Engineer: The target is a bestrophin family protein from Moraxellaceae: MGFRNNACYDRWWEGRKLWGALIANTRHLSRDSHFLHDDDRRAILVYMLIFVNLFRDRLRHQKLPVERFADYLDIDDKDKDELNTLIRQHINAPQVVLERMQHRLIHAVKSGQISDIIYTSIQRHIIEMGNIQAG

The starting nanobody, numbered sequentially like the target, is: QVQLVESGGGLVQAGGTLKLSCAASGSISNILKLAWYRQAPGKQRELVASITSGGRTKYADSVKGRFTISKDNAENTLYLRMNSLKPEDTAVYYCKAVDISEIDLIDYWGQGTQVTVSS

The predicted pose of the binder on its target:
């Protein structure tokens, strides 16, 4: 294997490690999401799906219609259209998705749905998704 | 895994009313979306109505004002009340449930129930 093959192998291997870390993180988030009321849990999980598929499309250089998942968010059409515009234009959509997940968790803390300790536990998974995206 | 069984189809005269039911094998309170689709002979399957877990509904234009989708979480049942039926509503009606996996969505379909509207 030449020097060029080692660089290609390293990039390929890094992508596979990041994908594996993301999938493991989604399992942790899914488990911890049961602390949330059903509507917040479903929203968090749908945002997770959008994020995962945006990441997968980046790794595979594919443009599958990720905006199809936004139909499953129980939010008004204006907020859906805003998100779909960001996805379609490739403008910071992963970070907007993480922000929307964070807002749902903050609302859950402020309303007394979950404690600040539970919030910190769940938020750790959202932070890790952001770290994986930056890698 | 969710199993869906439709019932309530049949033959009805134009202008009549039918109520379709879709019984689920488990709790529907955690399903992301439930929907009714229909397929007329020689046509593609089309969405009739959908309802989210939070109760937001959507209807095809051809059925707005005539059909009502609803769910009963305690009975694990999805309903479609169909009023003012027209011969054009003749189709096999399918129940659909959408659930979530780690990286995608999973669709569950019923076997369908025939609705026939005579002129």
């Amino acid at each position: 294997m030449g020097f060029r093959n080692n660089a290609c192998y390293d990039r390929w291997w890094e992508g596979r490690k990041l994908w594996g870390a993301l999938i493991a993180n989604t399992r942790h988030l899914s488990r911890d999401s049961h602390f949330l009321h059903d509507d917040d849990r479903r929203a968090i999980l749908v945002y997770m799906l959008i994020f995962v598929n945006l990441f997968r499309d980046r790794l595979r250089h594919q443009k599958l219609p990720v905006e199809r998942f936004a139909d499953y968010l129980d939010i008004d059409d204006k907020d859906k259209d805003e998100l779909n515009t960001l996805i379609r234009q490739h403008i910071n959509a992963p970070q907007v998705v993480l922000e929307r997940m964070q807002h749902r968790l903050i609302h859950a803390v402020k309303s007394g749905q979950i404690s600040d300790i539970i919030y910190t536990s769940i938020q750790r998974h959202i932070i890790e998704m952001g770290n994986i995206q930056a890698g | 895994q969710v199993q869906l069984v439709e019932s309530g189809g049949g033959l009805v005269q134009a202008g009549g009313t039918l109520k379709l039911s879709c019984a689920a094998s488990g709790s529907i309170s955690n399903i992301l979306k439930l929907a009714w689709y229909r397929q007329a002979p020689g046509k593609q399957r089309e969405l009739v109505a959908s309802i989210t877990s939070g109760g937001r509904t959507k209807y095809a234009d051809s059925v707005k004002g005539r059909f009502t989708i609803s769910k009963d979480n305690a009975e694990n049942t999805l309903y479609l009340r169909m009023n003012s039926l027209k011969p054009e509503d003749t189709a096999v009606y399918y129940c659909k449930a959408v659930d979530i996996s780690e990286i995608d969505l999973i669709d569950y379909w019923g076997q369908g129930t025939q609705v026939t509207v005579s002129s």

Analyst: Every structure and outcome here is a computed prediction, with nothing measured in a lab.

Engineer: My claim is that the mutant with T52I and V98I binds better than the starting design, our first reference. Agree or disagree?

Analyst: Disagree; it's predicted to be about equal. Binder position 52 trades its hydrogen bond to target D74 for simple contact, and I98 rests against target Y72 as the valine does. Elsewhere, binder S29 gains a hydrogen bond to target D38, while binder N30 loses one to target R41. Neither swap is kept.

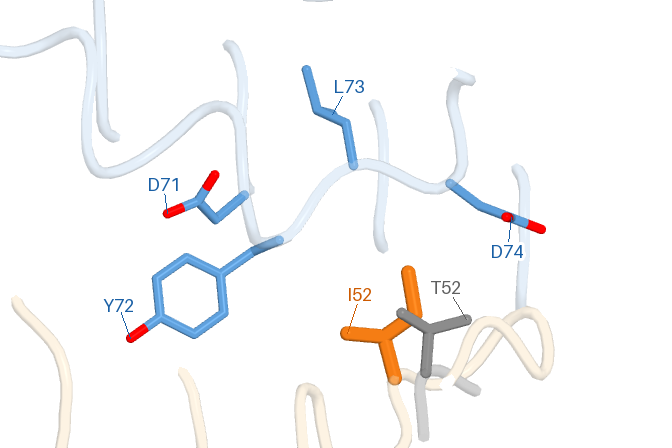
T52I near target Y72 and D74, with the old side chain gray, the new one orange and target residues blue. Each close-up shows one of several predicted models, with close polar atoms joined by dashes; a bond that most other predictions lack is treated as absent in the text.

Engineer: How do E102D and D104E change affinity for the target?

Analyst: They probably raise it, going by the prediction, so this mutant becomes the reference. Binder positions 102 and 104 give up salt bridges to target R27 and R68 respectively, leaving only glancing contacts. Binder K58 gains a salt bridge to target D71, which may help, but the contacts don't fully explain the improvement.

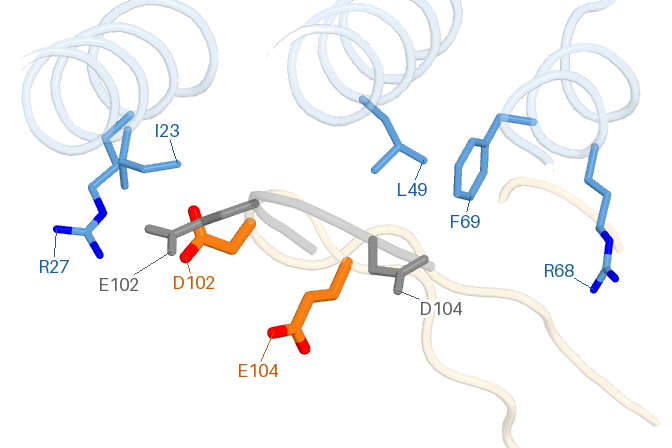
E102D and D104E with target R27, L49 and R68.

Engineer: Do R56L and E104D give the target a stronger partner than the reference?

Analyst: No, a weaker one is predicted, and both are dropped. Binder position 56 loses its salt bridge to target D77, and the leucine finds no lasting contact. Binder D104 recovers the bridge to target R68, but binder K58 loses target D71. Either swap could be responsible.

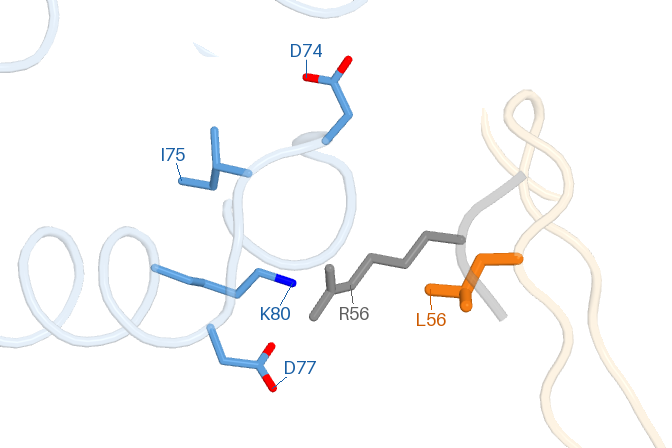
R56L with target D74, I75, D77 and K80.

Engineer: Would the mutant with L32F and R56G outcompete the reference?

Analyst: No, it is expected to lose by a wide margin. In the reference, binder L32 nestles among target R42, V46 and Y72, and binder R56 pairs with target D77. The mutant can't be placed reliably on the target, so there are no new contacts to interpret.

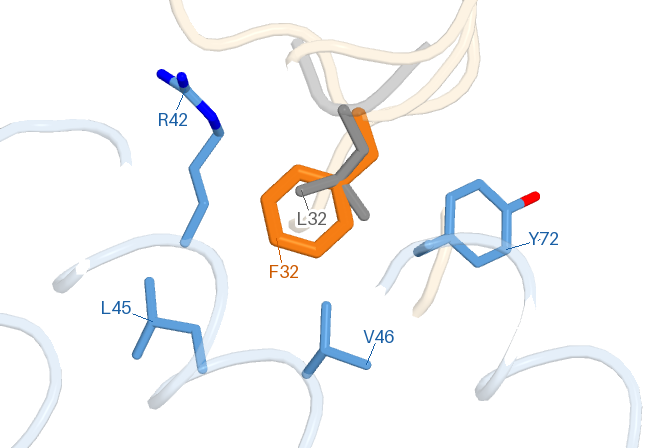
L32F with target R42, L45, V46 and Y72.

Engineer: Would you expect G54L and L105T to destabilise the complex?

Analyst: Yes, as modelled it is likely destabilised. Binder L105 lies against target L49, F69 and Y72, a hydrophobic patch that the smaller, polar threonine doesn't hold. Binder position 54 exchanges a backbone hydrogen bond to target D74 for contact with that residue and Y72. The binder also shifts, making the cause hard to assign.

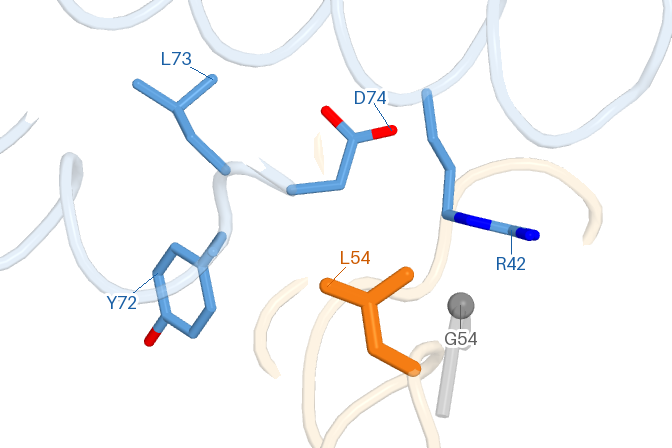
G54L with target R42, Y72 and D74.

Engineer: With L105R alone, is binding tightened or loosened?

Analyst: Loosened, by the look of the prediction. The arginine in CDR3 makes no persistent contact, presumably because its charge is a poor match for the patch leucine covers. Binder I103 picks up target L49, while binder S29 loses its backbone hydrogen bond to target R42. The reference stays.

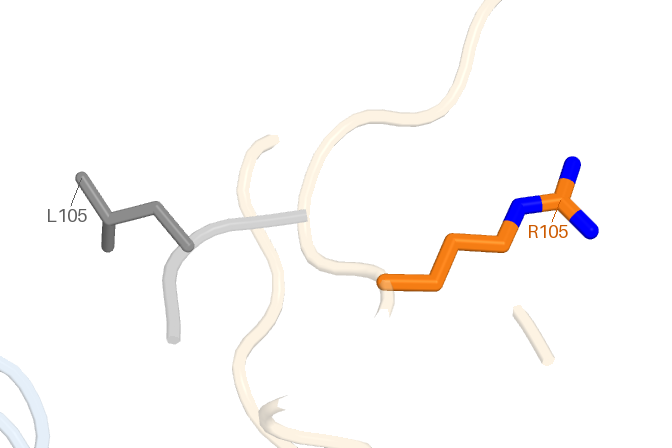
L105R, with the old binder laid onto the new pose and no target residue close enough to draw.

Engineer: I claim that T52S with I100Y makes a better binder than the reference. Do you agree?

Analyst: I disagree; it is predicted to bind worse. Binder S52 preserves the hydrogen bond to target D74. At binder position 100, tyrosine keeps target L49 but exchanges L45 and V46 for M48. The ring may fit this aliphatic surface less well, though its effect isn't isolated.

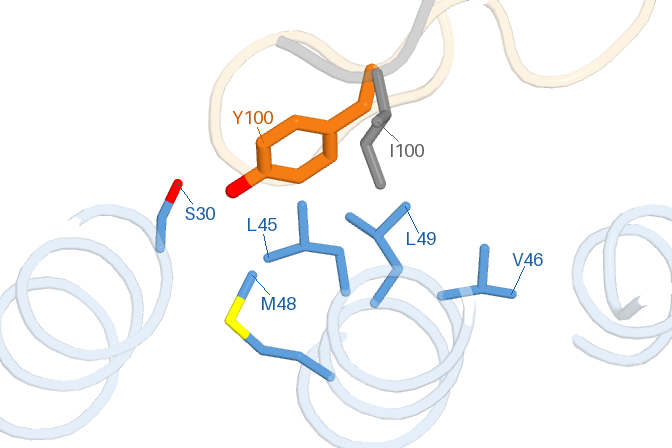
I100Y with target L45, V46, M48 and L49.

Engineer: What do L32N and R56G do to affinity?

Analyst: They probably lower it sharply, and the prediction yields no trustworthy binding arrangement. Polar asparagine seems a poor substitute for leucine beside target V46 and Y72. However, both mutants at binder position 32 so far also carry R56G, which removes the side chain that pairs with target D77, so the causes remain entangled.

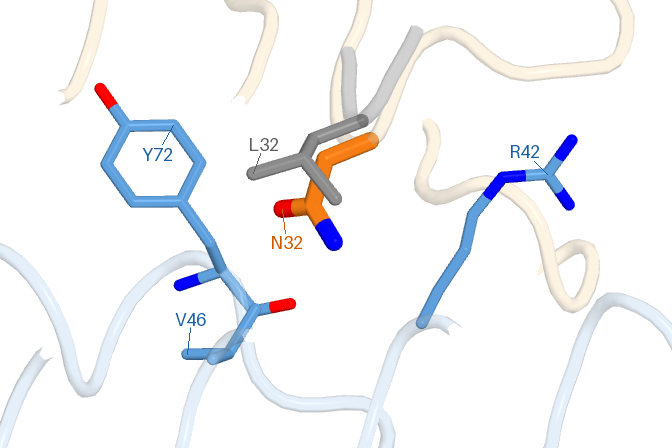
L32N with target R42, V46 and Y72.

Engineer: Does combining S53G with L105R give the target a stronger partner?

Analyst: Yes, a stronger one is predicted, and it becomes the reference. Binder G53 only grazes target R42, which the serine rests against, and R105 still has no stable partner. The binder repositions: its L32 moves from target R42 to L45, its I103 reaches target L49, and its E104 hydrogen-bonds to target W19. Since L105R alone fares worse, S53G makes the difference in this pairing, perhaps by giving CDR2 room to settle.

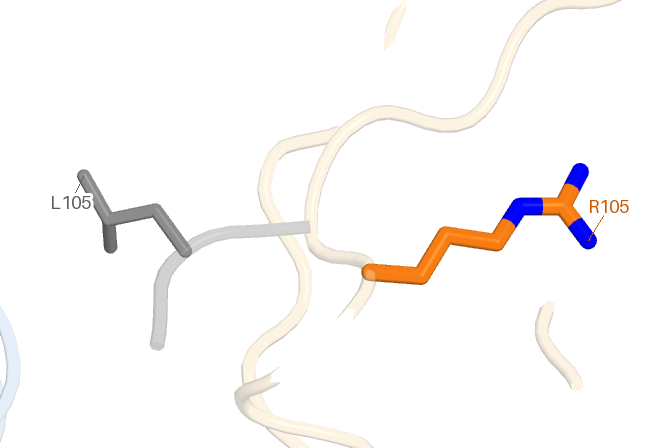
L105R, with the old binder overlaid on the new pose and no target residue near enough to show.

Engineer: Would the K33M mutant outcompete the reference?

Analyst: Yes, on the prediction it plausibly would, and K33M is carried forward. Both side chains lean on target Y72, but methionine offers the ring a flexible surface without a charge to bury, which may explain the gain. Meanwhile, binder R56 goes from a salt bridge with target D74 to lying along target D74 and I75, hydrogen-bonding to the latter's backbone.

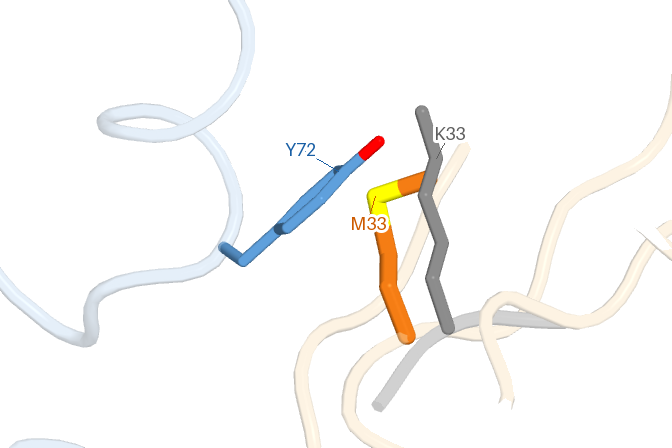
K33M beside target Y72.

Engineer: Would you expect T52H and G55N to destabilise the complex?

Analyst: Yes, it is predicted to be much less stable. Binder H52 still meets target Y72 but lacks threonine's hydrogen bond to target D74, and binder N55 loses glycine's faint contact there. The hydrogen bonds from binder G54 to target D74 and binder R56 to target I75 also go, although R56 regains its D74 salt bridge. Larger residues may disturb this closely fitted CDR2 turn.

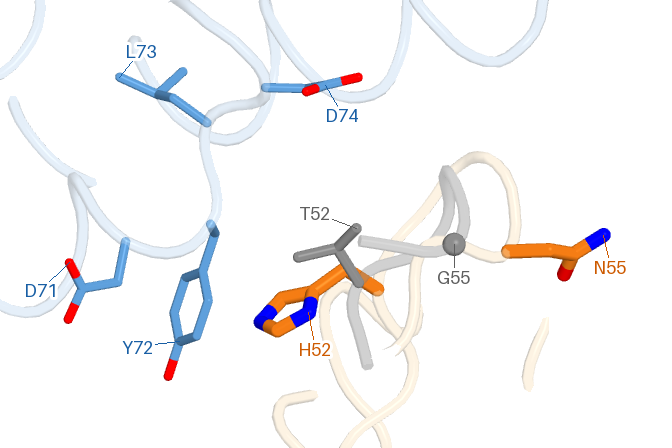
T52H and G55N with target D71, Y72, L73 and D74.

Engineer: With G53P and I103L, is binding tightened or loosened?

Analyst: Greatly loosened, as modelled. Binder P53 presses against target R42, and binder position 103 leaves target L49 and V52 for I23, T26 and M48. Binder S29 and N30 both lose their hydrogen bonds to target R41. Proline's rigidity, leucine's different branching or both could be at work.

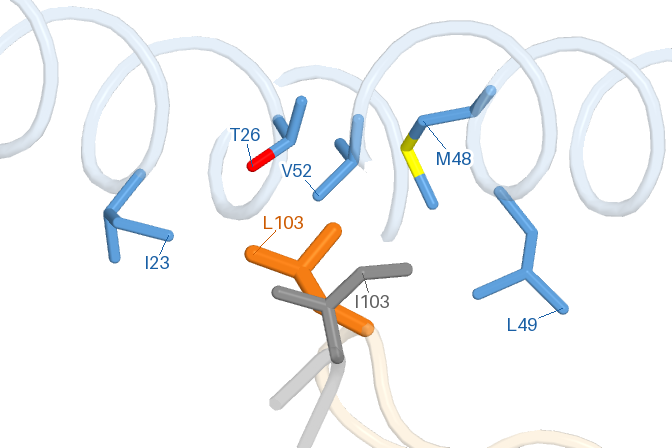
I103L with target I23, T26, M48, L49 and V52.

Engineer: Suppose I claim that V98M improves on the reference. Agree or disagree?

Analyst: Disagree; its predicted binding is far worse. Methionine keeps target Y72 and adds F69, but binder L32 loses that same Y72, and binder S29 and G54 lose backbone hydrogen bonds to target R41 and D74. Isoleucine is tolerated here in an earlier double mutant, so the position may prefer a compact, branched side chain.

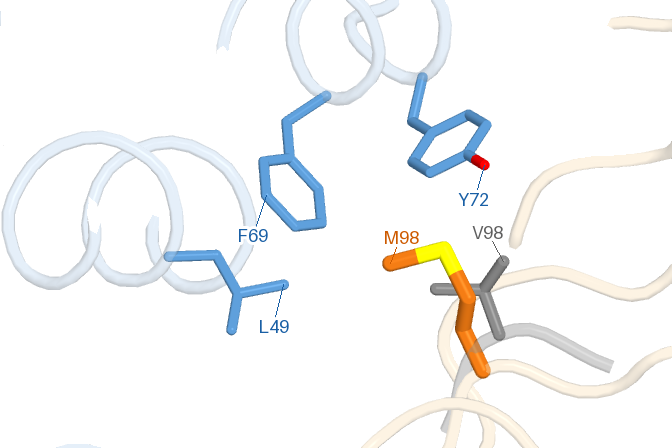
V98M with target L49, F69 and Y72.

Engineer: How does I103R change affinity?

Analyst: It is expected to lower it steeply. Isoleucine sits on hydrophobic target L49 and V52, whereas arginine lies by target I23 and T26, close to positively charged R27. Binder K58 also ends up near target R68. Lost packing and charge repulsion plausibly outweigh a new salt bridge from binder R105 to target E67.

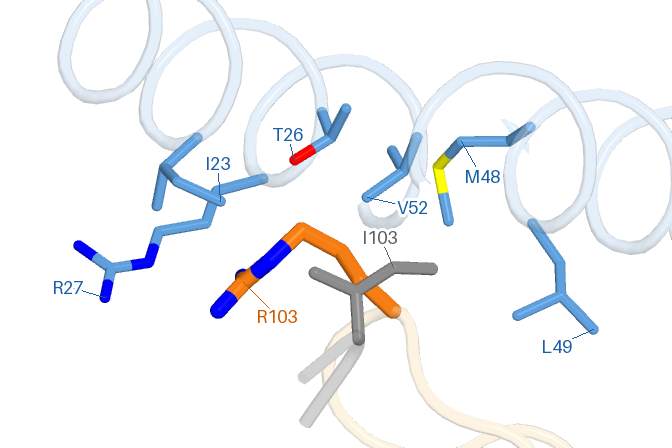
I103R with target I23, T26, R27, L49 and V52.

Engineer: Would K58R with I100Y give the target a stronger partner?

Analyst: No, a weaker one, according to the prediction. Binder position 58 moves its salt bridge from target D71 to D77 and adds hydrogen bonds to the target backbone, but approaches the like charge of target K80. Binder Y100 extends beyond target L45 to M48 and L49, while CDR1 loses its hold on target R41 and L45. The new contacts apparently don't repay those losses.

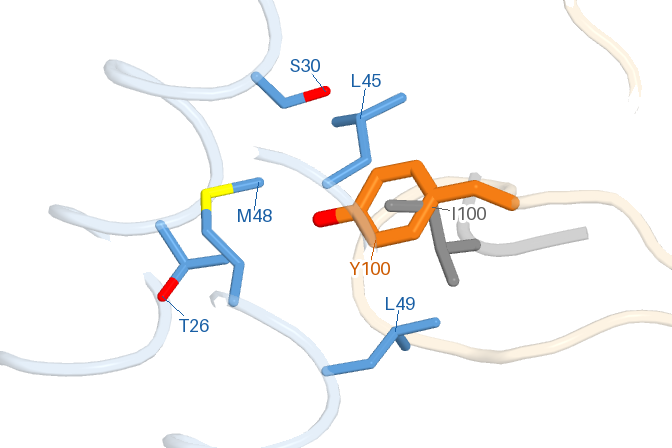
I100Y with target T26, S30, L45, M48 and L49.

Engineer: Would E104D on its own outcompete the reference?

Analyst: No, it is predicted to lose. Binder E104 lies against target W19 and I23, while the shorter aspartate instead forms a salt bridge with the target's own R56. The charge is unchanged, so glutamate's extra reach seems to be what matters.

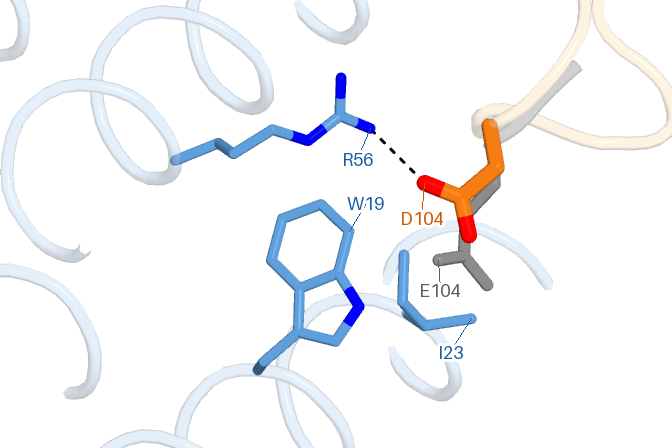
E104D with target W19, I23 and R56.

Engineer: Would you expect I100L to destabilise the complex?

Analyst: Yes, the modelled complex is likely less stable. Leucine keeps target L45 and adds L49, but binder L32 loses target L45 and binder R56 slips off target D74. Even a change in branching may unsettle other parts of the interface.

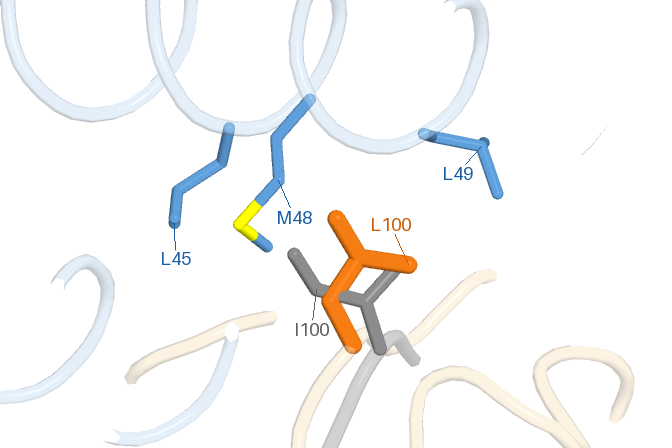
I100L with target L45, M48 and L49.

Engineer: With L32F alone, is binding tightened or loosened?

Analyst: Much loosened, by the look of the prediction. Phenylalanine retains target R42, L45 and V46 but not Y72, and binder T52 loses that tyrosine too. With binder R56 intact, this loss belongs to L32F, whose ring is probably too bulky for the site.

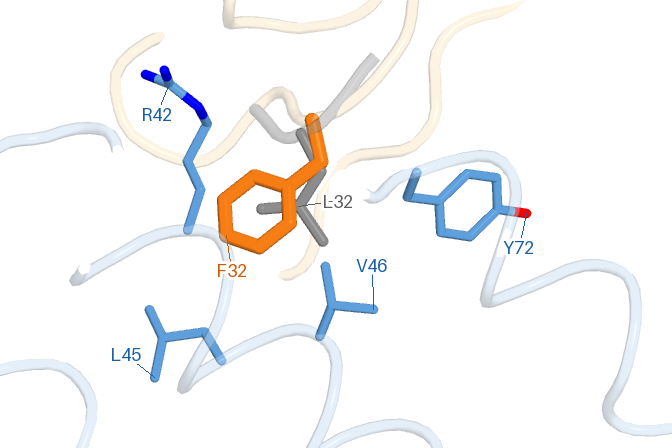
L32F among target R42, L45, V46 and Y72.

Engineer: Which design comes out best overall?

Analyst: The one carrying K33M, S53G, E102D, D104E and L105R. It has a confidently modelled interface and is predicted to bind far better than the start: QVQLVESGGGLVQAGGTLKLSCAASGSISNILMLAWYRQAPGKQRELVASITGGGRTKYADSVKGRFTISKDNAENTLYLRMNSLKPEDTAVYYCKAVDISDIERIDYWGQGTQVTVSS

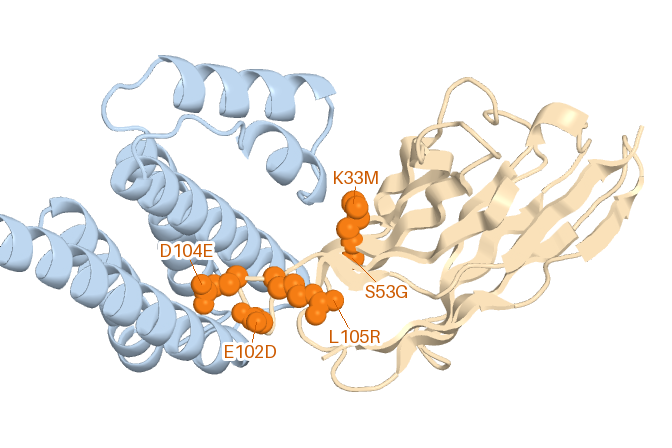
The whole final complex, with the target pale blue, the binder pale orange and side chains that differ from the start as orange spheres.

Engineer: What does this target want from a binder?

Analyst: The predictions favor closely fitted, nonaromatic hydrophobic side chains. Binder L32, M33 and V98 gather around target Y72, while binder I100, I103 and I106 cover target L45, L49, V52 and F69 on the helices.

Polar contacts line the edges. Binder S29 and N30 hydrogen-bond to target R41, binder T52 and G54 to target D74, and binder R56 to the backbone of target I75, while binder K58 pairs with target D71. The predictions also favor glutamate at binder position 104, reaching target W19 and I23, and glycine at binder 53 when 105 is arginine.

On the binder, they argue against phenylalanine at 32, methionine at 98, leucine at 100, arginine at 103 and aspartate at 104. Tyrosine at 100 and extra bulk across 52 to 55 also look unfavorable, though that evidence comes only from paired swaps. An added contact or salt bridge is not enough when it displaces the packing around it.